Designing an antibody Fv against the major tail protein

Target, the major tail protein (possibly a single domain of it): MAKVFNVYKKTGKKVVTEQPSPVTITGLTAETEYAKGYYQVTAIEDGKPESSKVDVPAFTTTATAG

Starting antibody, VH and VL: VH: QVQLQESGPGLVKPSETLSLTCTVSGGSISSSTYYWGWIRQPPGKGLEWIGSINSSGTTYYNPSLKSRVTISVDTSKNQFSLKMNSMTAADTAVYYCARGVNSASPDSVKLFNTYFDYWGQGTLVTVSS VL: QSALTQPPSVSGAPGQRVAISCTGSSANVGGGLEAHWYQQLPRTAPKLLIYGNSNRPSGVPDRFSGSQSGTSASLVITGLQPEDEADYFCQSFDFNNDVWVFGTGTKVTVL

A model of the two together, with the target as the first chain:
């Protein structure tokens, strides 16, 4: 099985379950800065436990088109 | 069109601090969708990312260099800067500034998908005893 | 060790196909994270060639293509031309070390 990823909010809520790369998050607010660690990622490989959480770097969403 | 230009001294003595500035033209450094990065290349060798900064001042540094690197942004001058302490001969390299793209549509954010779309021409920094 | 591994050199005659591999650890390309590619012509700055595994920026010829097999990334040049003689670097993010990591570089020689 290829490596897959979980994504969590800082609160611990899982928002993406076992998605292969590219890992995407949907439904975010436009023109909003998300600080480093607002989302965290873990990796799962065959035969290994879920990794520790790693902070997603800060990013800022764009305006929606139109 | 966005252009980046490095400026600073080409010669630094061992143990001194390197100070470089990147001037951005044809676009705004205040845009929150970009990272502004420093990358270096020793002569005849590969590329090493030094660090990056976004418009809000959040910094990311290469762990191998973090103890001696400071990156800052001056939005009023449309510039960002690199300071690197305790220079040695091993730090002789061409230093590039570059714009990092973090393409973050609110409908579909790809994680870890940052790349450098515009680069400065580079400036050679020689550390000589 | 945060560098991505590439072959040091590849060569081909004009019109031929060359391929460059990019491999890393499970925290970056080896774990399926996307790769980006840069071309560095002699005595010039790197230029973005491919992003997000396979996307070409405007102005990059379609003889350059990229792909990701889940454990490594690949850049392919078809119809090799003399102006393609350059160094090529892959790049990814390493989520364990929080670093933007480049490959070791590949020199393409046109025979």
């Amino acid at each position: 099985m290829a490596k897959v990823f979980n994504v969590y909010k800082k609160t611990g809520k899982k928002v993406v379950t076992e998605q292969p790369s590219p890992v995407t998050i949907t439904g975010l607010t436009a023109e909003t800065e998300y600080a480093k660690g607002y989302y965290q990622v873990t990796a799962i490989e065959d035969g290994k436990p879920e990794s520790s959480k790693v902070d997603v770097p800060a990013f800022t969403t764009t305006a929606t088109a139109g | 069109q966005v252009q980046l230009q490095e400026s600073g001294p080409g010669l630094v003595k061992p143990s001194e601090t390197l100070s470089l500035t990147c001037t951005v033209s044809g676009g705004s450094i205040s845009s929150s969708t970009y990272y502004w990065g420093w990358i270096r290349q020793p002569p005849g060798k590969g590329l090493e990312w030094i660090g990056s900064i976004n418009s809000s001042g959040t910094t990311y540094y290469n762990p191998s260099l973090k103890s001696r690197v400071t990156i800052s942004v001056d939005t009023s001058k449309n510039q960002f800067s690199l300071k690197m302490n305790s220079m040695t001969a091993a730090d002789t390299a061409v230093y590039y500034c570059a714009r990092g793209v973090n393409s973050a549509s609110p409908d579909s954010v790809k994680l870890f998908n940052t790349y450098f779309d515009y680069w400065g021409q580079g400036t050679l920094v020689t550390v000589s005893s | 060790q945060s560098a991505l591994t590439q072959p040091p050199s590849v060569s081909g005659a004009p019109g031929q196909r060359v391929a460059i591999s990019c491999t890393g650890s499970s925290a970056n390309v080896g774990g399926g994270l996307e790769a980006h590619w840069y071309q560095q012509l002699p005595r010039t700055a790197p230029k973005l060639l491919i992003y997000g595994n396979s996307n070409r920026p405007s102005g990059v010829p379609d003889r350059f293509s990229g792909s990701q097999s889940g454990t490594s990334a690949s850049l392919v040049i078809t119809g090799l031309q003399p102006e393609d003689e350059a160094d090529y670097f892959c790049q990814s993010f390493d989520f364990n070390n929080d670093v933007w990591v480049f490959g070791t570089g590949t020199k393409v020689t046109v025979l």

The site is a set of target strands and adjoining loops. VH CDR-H3 makes backbone hydrogen bonds along target V23 to L28 and at T62, while VH L111 and F112 cover a hydrophobic patch that includes target V23, I25, V41 and V56. CDR-H1 and CDR-H2 meet target E33, K36 and P57 to T60, and VL reaches target K3, F5, S21 and A43. Residues are numbered sequentially along each chain, without an antibody numbering scheme.

All structures and binding effects here are computed, and experiments would be needed to confirm them. Each mutant is made from, and compared with, the parent sequence, meaning the best design up to that point.

Mutant 1. VH V109Y changes a CDR-H3 valine that pairs its backbone with target I25 and rests against target F59. The modelled interaction gets stronger, and Y109 enters the parent sequence. Tyrosine keeps both contacts, and VH A104 gains contact with target T61 and T62, although a few hydrophobic contacts elsewhere lapse. The larger side chain may seat the loop better beside target F59.

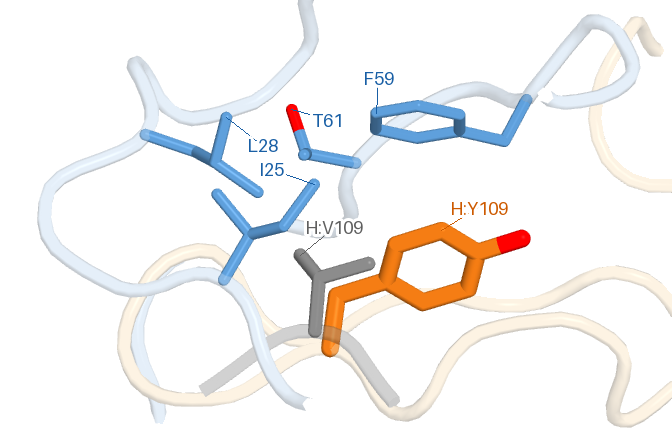
VH V109Y near target I25, L28, F59 and T61, with the old side chain in gray, the new one in orange and target residues in blue. The close-ups each come from a single predicted structure, whose polar contacts are dashed; the text goes by what most predictions agree on, which may be fewer bonds.

Mutant 2. VH K110W replaces a lysine lying against target P22 and T24. The predicted effect is strongly negative, and the lysine stays. The mutant cannot be placed reliably on the target. A rigid indole may not fit where a slender, flexible chain does, between two VH residues that pair with the target backbone.

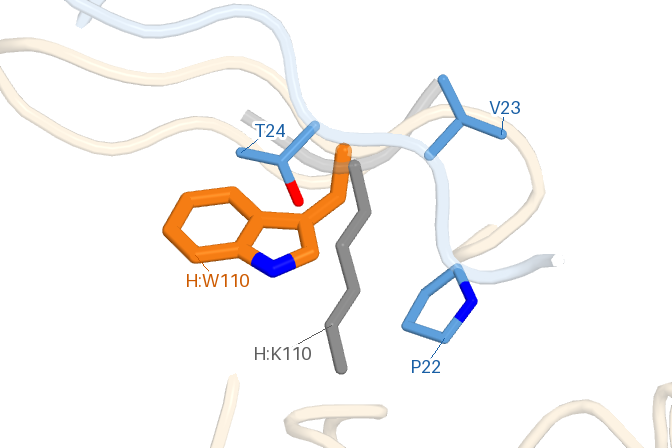
VH K110W with target P22, V23 and T24.

Mutant 3. VH Y109I exchanges the tyrosine that contacts target F59 and bonds to the backbone of target I25. The modelled interaction becomes much weaker, so Y109 is kept. Isoleucine preserves these contacts and adds packing with target I25 and L28, while VH A104 loses target T61 and VH K110 loses target T24. The contacts do not readily explain so large a drop, and touching more residues is evidently no guarantee of improvement.

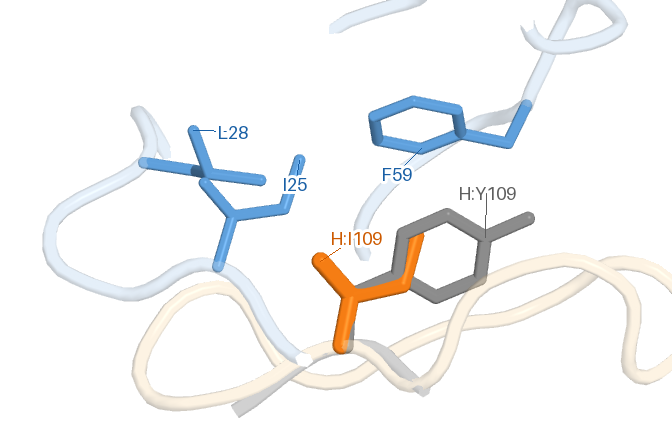
VH Y109I with target I25, L28 and F59.

Mutant 4. VH Y35F+S103A removes two hydroxyls. Y35 hydrogen-bonds to the backbone of target A58, whereas S103 only grazes target T60 and T62. The predicted effect is negative, and the parent sequence stands. F35 still touches target A58 but loses the bond, and A103 makes no lasting contact. The missing tyrosine bond is a plausible cause, though neither mutation is tested alone.

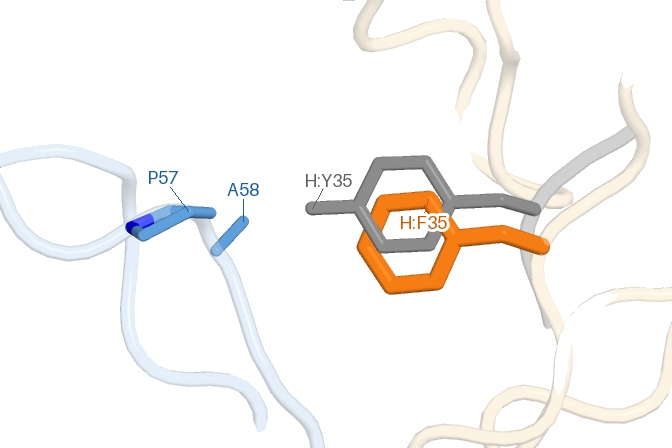
VH Y35F with target P57 and A58.

Mutant 5. VH A104R+D107L alters an alanine that nestles against target F59 and T61 and bonds to target T62, along with an aspartate that skims target I25 to G27. The modelled interaction weakens sharply, and both mutations are dropped. No dependable binding arrangement emerges. Arginine may be too large for the alanine's space, or losing the aspartate may change the loop's shape.

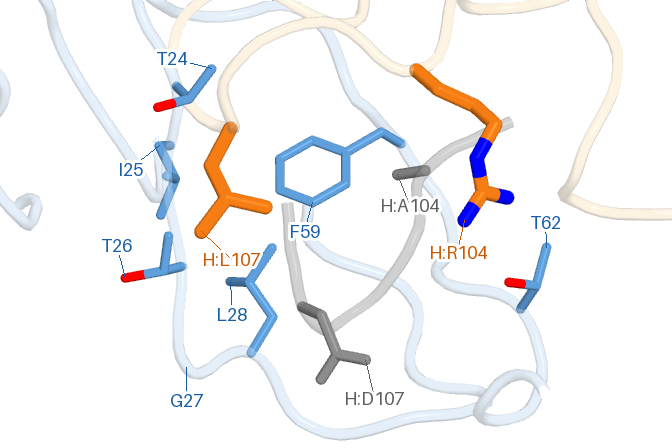
VH A104R+D107L overlaid on the parent's pose, with target T24 to L28, F59 and T62.

Mutant 6. VL L33I swaps a CDR-L1 leucine, in marginal contact with target S21, for its isomer. The modelled interaction gets weaker, and leucine remains. Isoleucine only brushes target F5 and S21. Farther away, VH loses hydrogen bonds to target A58 and T60 and gains one to target E33. Branching nearer the backbone may shift how the Fv sits, but the local contacts offer little explanation.

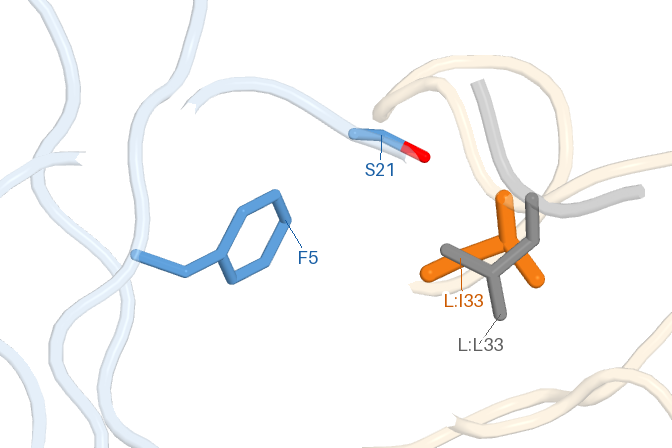
VL L33I with target F5 and S21.

Mutant 7. VH Y60S+Y109S shortens two tyrosines. Y60 lies against target K36 and P57 and bonds to the backbone of target A58, while Y109 contacts target I25 and F59. The predicted effect is strongly negative, leaving the parent sequence unchanged. The complex has no well-defined pose. Serine probably cannot replace the packing surface of either ring, but the two losses cannot be separated.

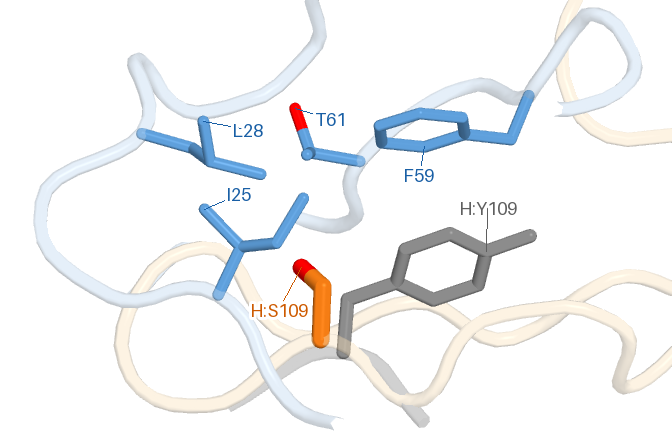
VH Y109S with target I25, L28, F59 and T61.

Mutant 8. VH A104S adds a hydroxyl to the alanine that touches target F59 and T61 and bonds to target T62. Here the predicted effect is positive, and S104 is carried forward. Serine trades those contacts for a hydrogen bond to the backbone of target T60. The loop also rearranges: VH P106 now bonds to target A30, and VH D107 takes over the backbone bond to target G27. A small polar group seems to suit this stretch of exposed backbone.

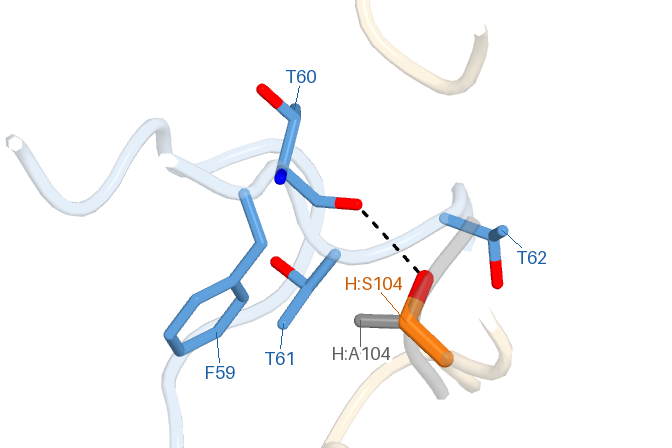
VH A104S with target F59, T60, T61 and T62.

Mutant 9. VH S56F+Y109G replaces a CDR-H2 serine hydrogen-bonded to target E33 and removes the side chain that meets target F59. A much weaker modelled interaction results, and neither mutation is kept. No reliable pose is found. Phenylalanine cannot reproduce the serine's bond, and glycine gives up packing while making the loop more flexible, so either could be responsible.

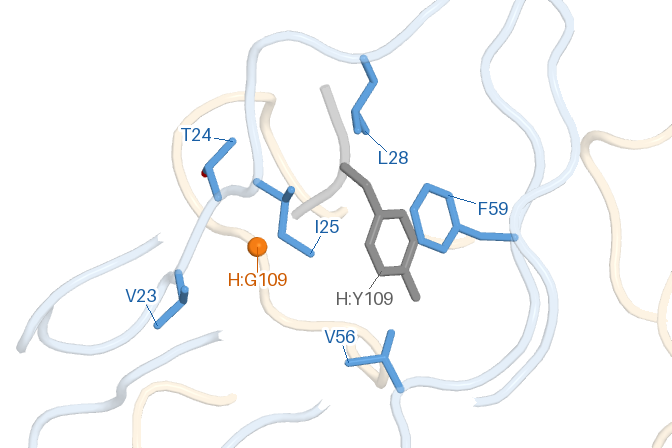
VH Y109G overlaid on the parent's pose, with target V23 to I25, L28, V56 and F59.

Mutant 10. VH S104D puts an acid in place of the serine bonded to the backbone of target T60. The predicted effect is large and negative, so S104 stays. The mutant's position on the target is uncertain. Aspartate is bigger, costly to bury and unable to donate a side-chain hydrogen bond when charged. Since alanine is tolerated here, size or charge probably matters beyond the lost bond.

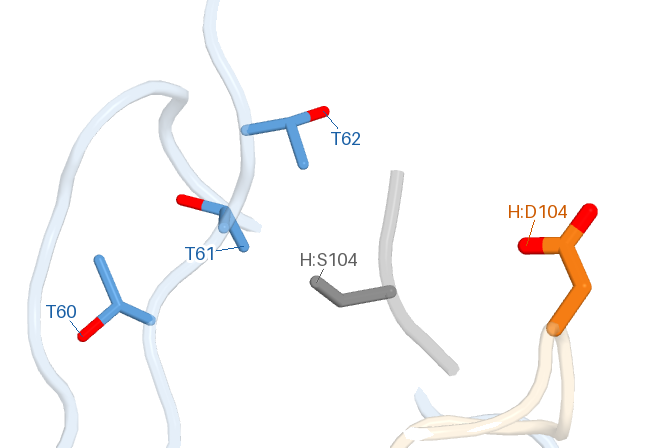
VH S104D overlaid on the parent's pose, with target T60, T61 and T62.

Mutant 11. VH S108T + VL E34Y changes a serine touching target T26 and a glutamate touching target P22. The modelled interaction strengthens, and both mutations join the parent sequence. VH T108 spans target T24 and T26, and VL Y34 lies against target P22, which VH K110 no longer contacts. Aromatic rings often stack well on proline, and threonine adds a methyl group for packing, so the gain could come from either.

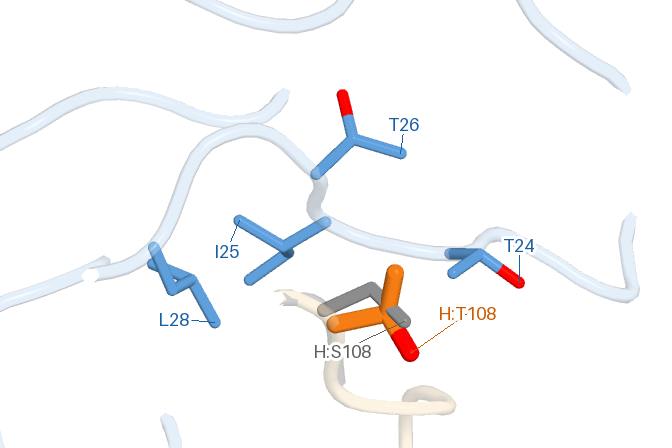
VH S108T with target T24, I25, T26 and L28.

Mutant 12. VH S56R offers a positive charge in place of the serine bonded to target E33. The predicted effect is negative, and the serine is retained. Arginine forms no salt bridge and only skims target E31 and E33. VH T58 picks up a bond to target E33, but VH Y35 loses its bond to target A58. The long side chain may unsettle its neighbours without making good use of its charge.

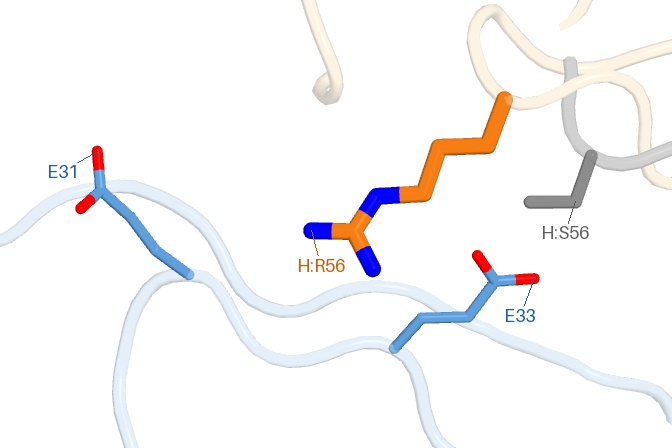
VH S56R with target E31 and E33.

Mutant 13. VL S26D+A27E introduces two acids into CDR-L1. S26 bonds to target K3 through its backbone and also to target E45, while A27 scarcely reaches target K3. The modelled interaction is far weaker, and the pair is discarded. No trustworthy pose results. Although the target lysine might attract acids, repulsion from target E45 and loss of the serine's bond could outweigh that.

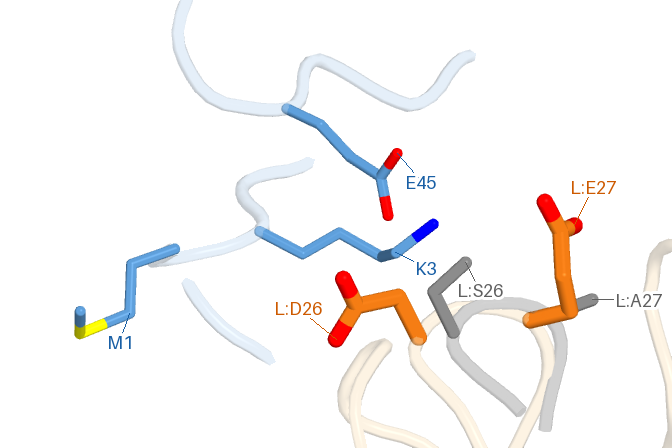
VL S26D+A27E overlaid on the parent's pose, with target M1, K3 and E45.

Mutant 14. VH T108S+Y109L changes the threonine spanning target T24 and T26, and the tyrosine that now touches target V56 and F59 and pairs with target I25. The modelled interaction gets stronger, and this becomes the parent sequence. The restored S108 touches only target T26, and L109 keeps target I25 and F59 but releases V56. Shorter reach does not explain the gain. Leucine may fit the paired backbone more comfortably, although its contribution is not isolated.

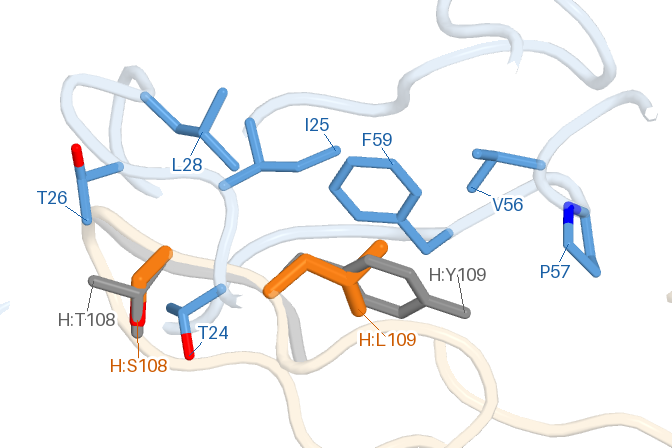
VH T108S+Y109L with target T24 to T26, L28, V56, P57 and F59.

Mutant 15. VH S56Q + VL Y34S alters a serine that by now has no stable target contact and the tyrosine resting on target P22. The predicted effect is strongly negative, and both old residues stay. Neither new residue engages the target steadily. VH S32 also loses its bonds to target T60, and VH T58 leaves target K36. Uncovering the proline may matter, but so may enlarging VH position 56, since arginine there is unfavorable by itself.

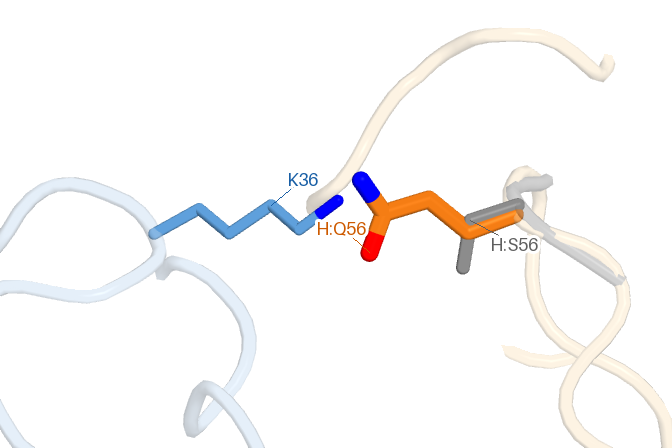
VH S56Q near target K36, with the parent antibody overlaid on the mutant's pose.

Mutant 16. VH D107A+S108N replaces an aspartate whose backbone pairs with target G27 and L28, and the serine beside target T26. The modelled interaction gets much weaker, and the parent sequence is retained. The mutant has no reliable placement. Backbone bonds depend on loop shape, which the aspartate may help to hold; alternatively, asparagine may fit poorly against target T26.

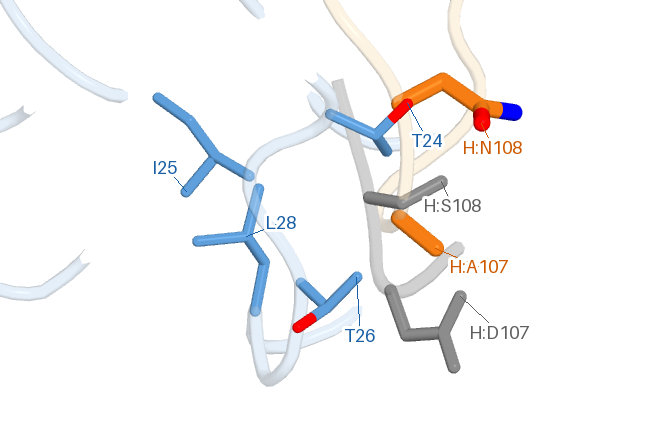
VH D107A+S108N overlaid on the parent's pose, with target T24, I25, T26 and L28.

The best design overall is mutant 14, which differs from the start by VH A104S+V109L and VL E34Y. Its modelled interaction is much stronger than that of the starting antibody, and its interface is predicted with confidence.

Final sequences: VH: QVQLQESGPGLVKPSETLSLTCTVSGGSISSSTYYWGWIRQPPGKGLEWIGSINSSGTTYYNPSLKSRVTISVDTSKNQFSLKMNSMTAADTAVYYCARGVNSSSPDSLKLFNTYFDYWGQGTLVTVSS VL: QSALTQPPSVSGAPGQRVAISCTGSSANVGGGLYAHWYQQLPRTAPKLLIYGNSNRPSGVPDRFSGSQSGTSASLVITGLQPEDEADYFCQSFDFNNDVWVFGTGTKVTVL

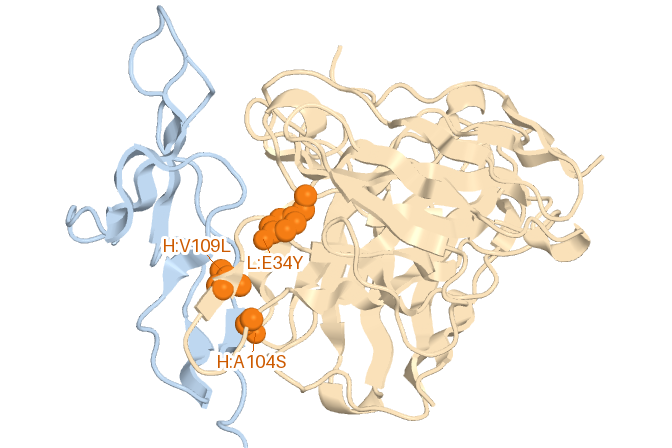
The whole final complex, with the target in pale blue, the antibody in pale orange and the side chains that differ from the start as orange spheres.

For this target, the predictions favor a CDR-H3 whose backbone pairs with target V23, I25, G27, L28, A30 and T62. Within it, they favor a small, neutral hydrogen-bond donor at VH 104 and leucine or tyrosine at VH 109, beside target F59. Shape seems to matter there, since isoleucine fares much worse. VH L111, VH F112 and VL F95 cover the hydrophobic surface around target F5, V23, V41 and V56, although no mutant tests them.

Around this core, the favored design has tyrosines at VH 35 and 60 bonding to the backbone of target A58, a tyrosine at VL 34 against target P22, and serine at VL 26 facing target E45. Support for these comes from contacts and paired mutations.

Single mutations argue against aspartate at VH 104, tryptophan at VH 110, arginine at VH 56 and isoleucine at VL 33. Paired mutations also suggest avoiding very small residues at VH 109, replacement of VH D107, and acids at VL 26 and 27. Overall, the predictions favor preserving the backbone pairing and making modest, well-fitting changes around it.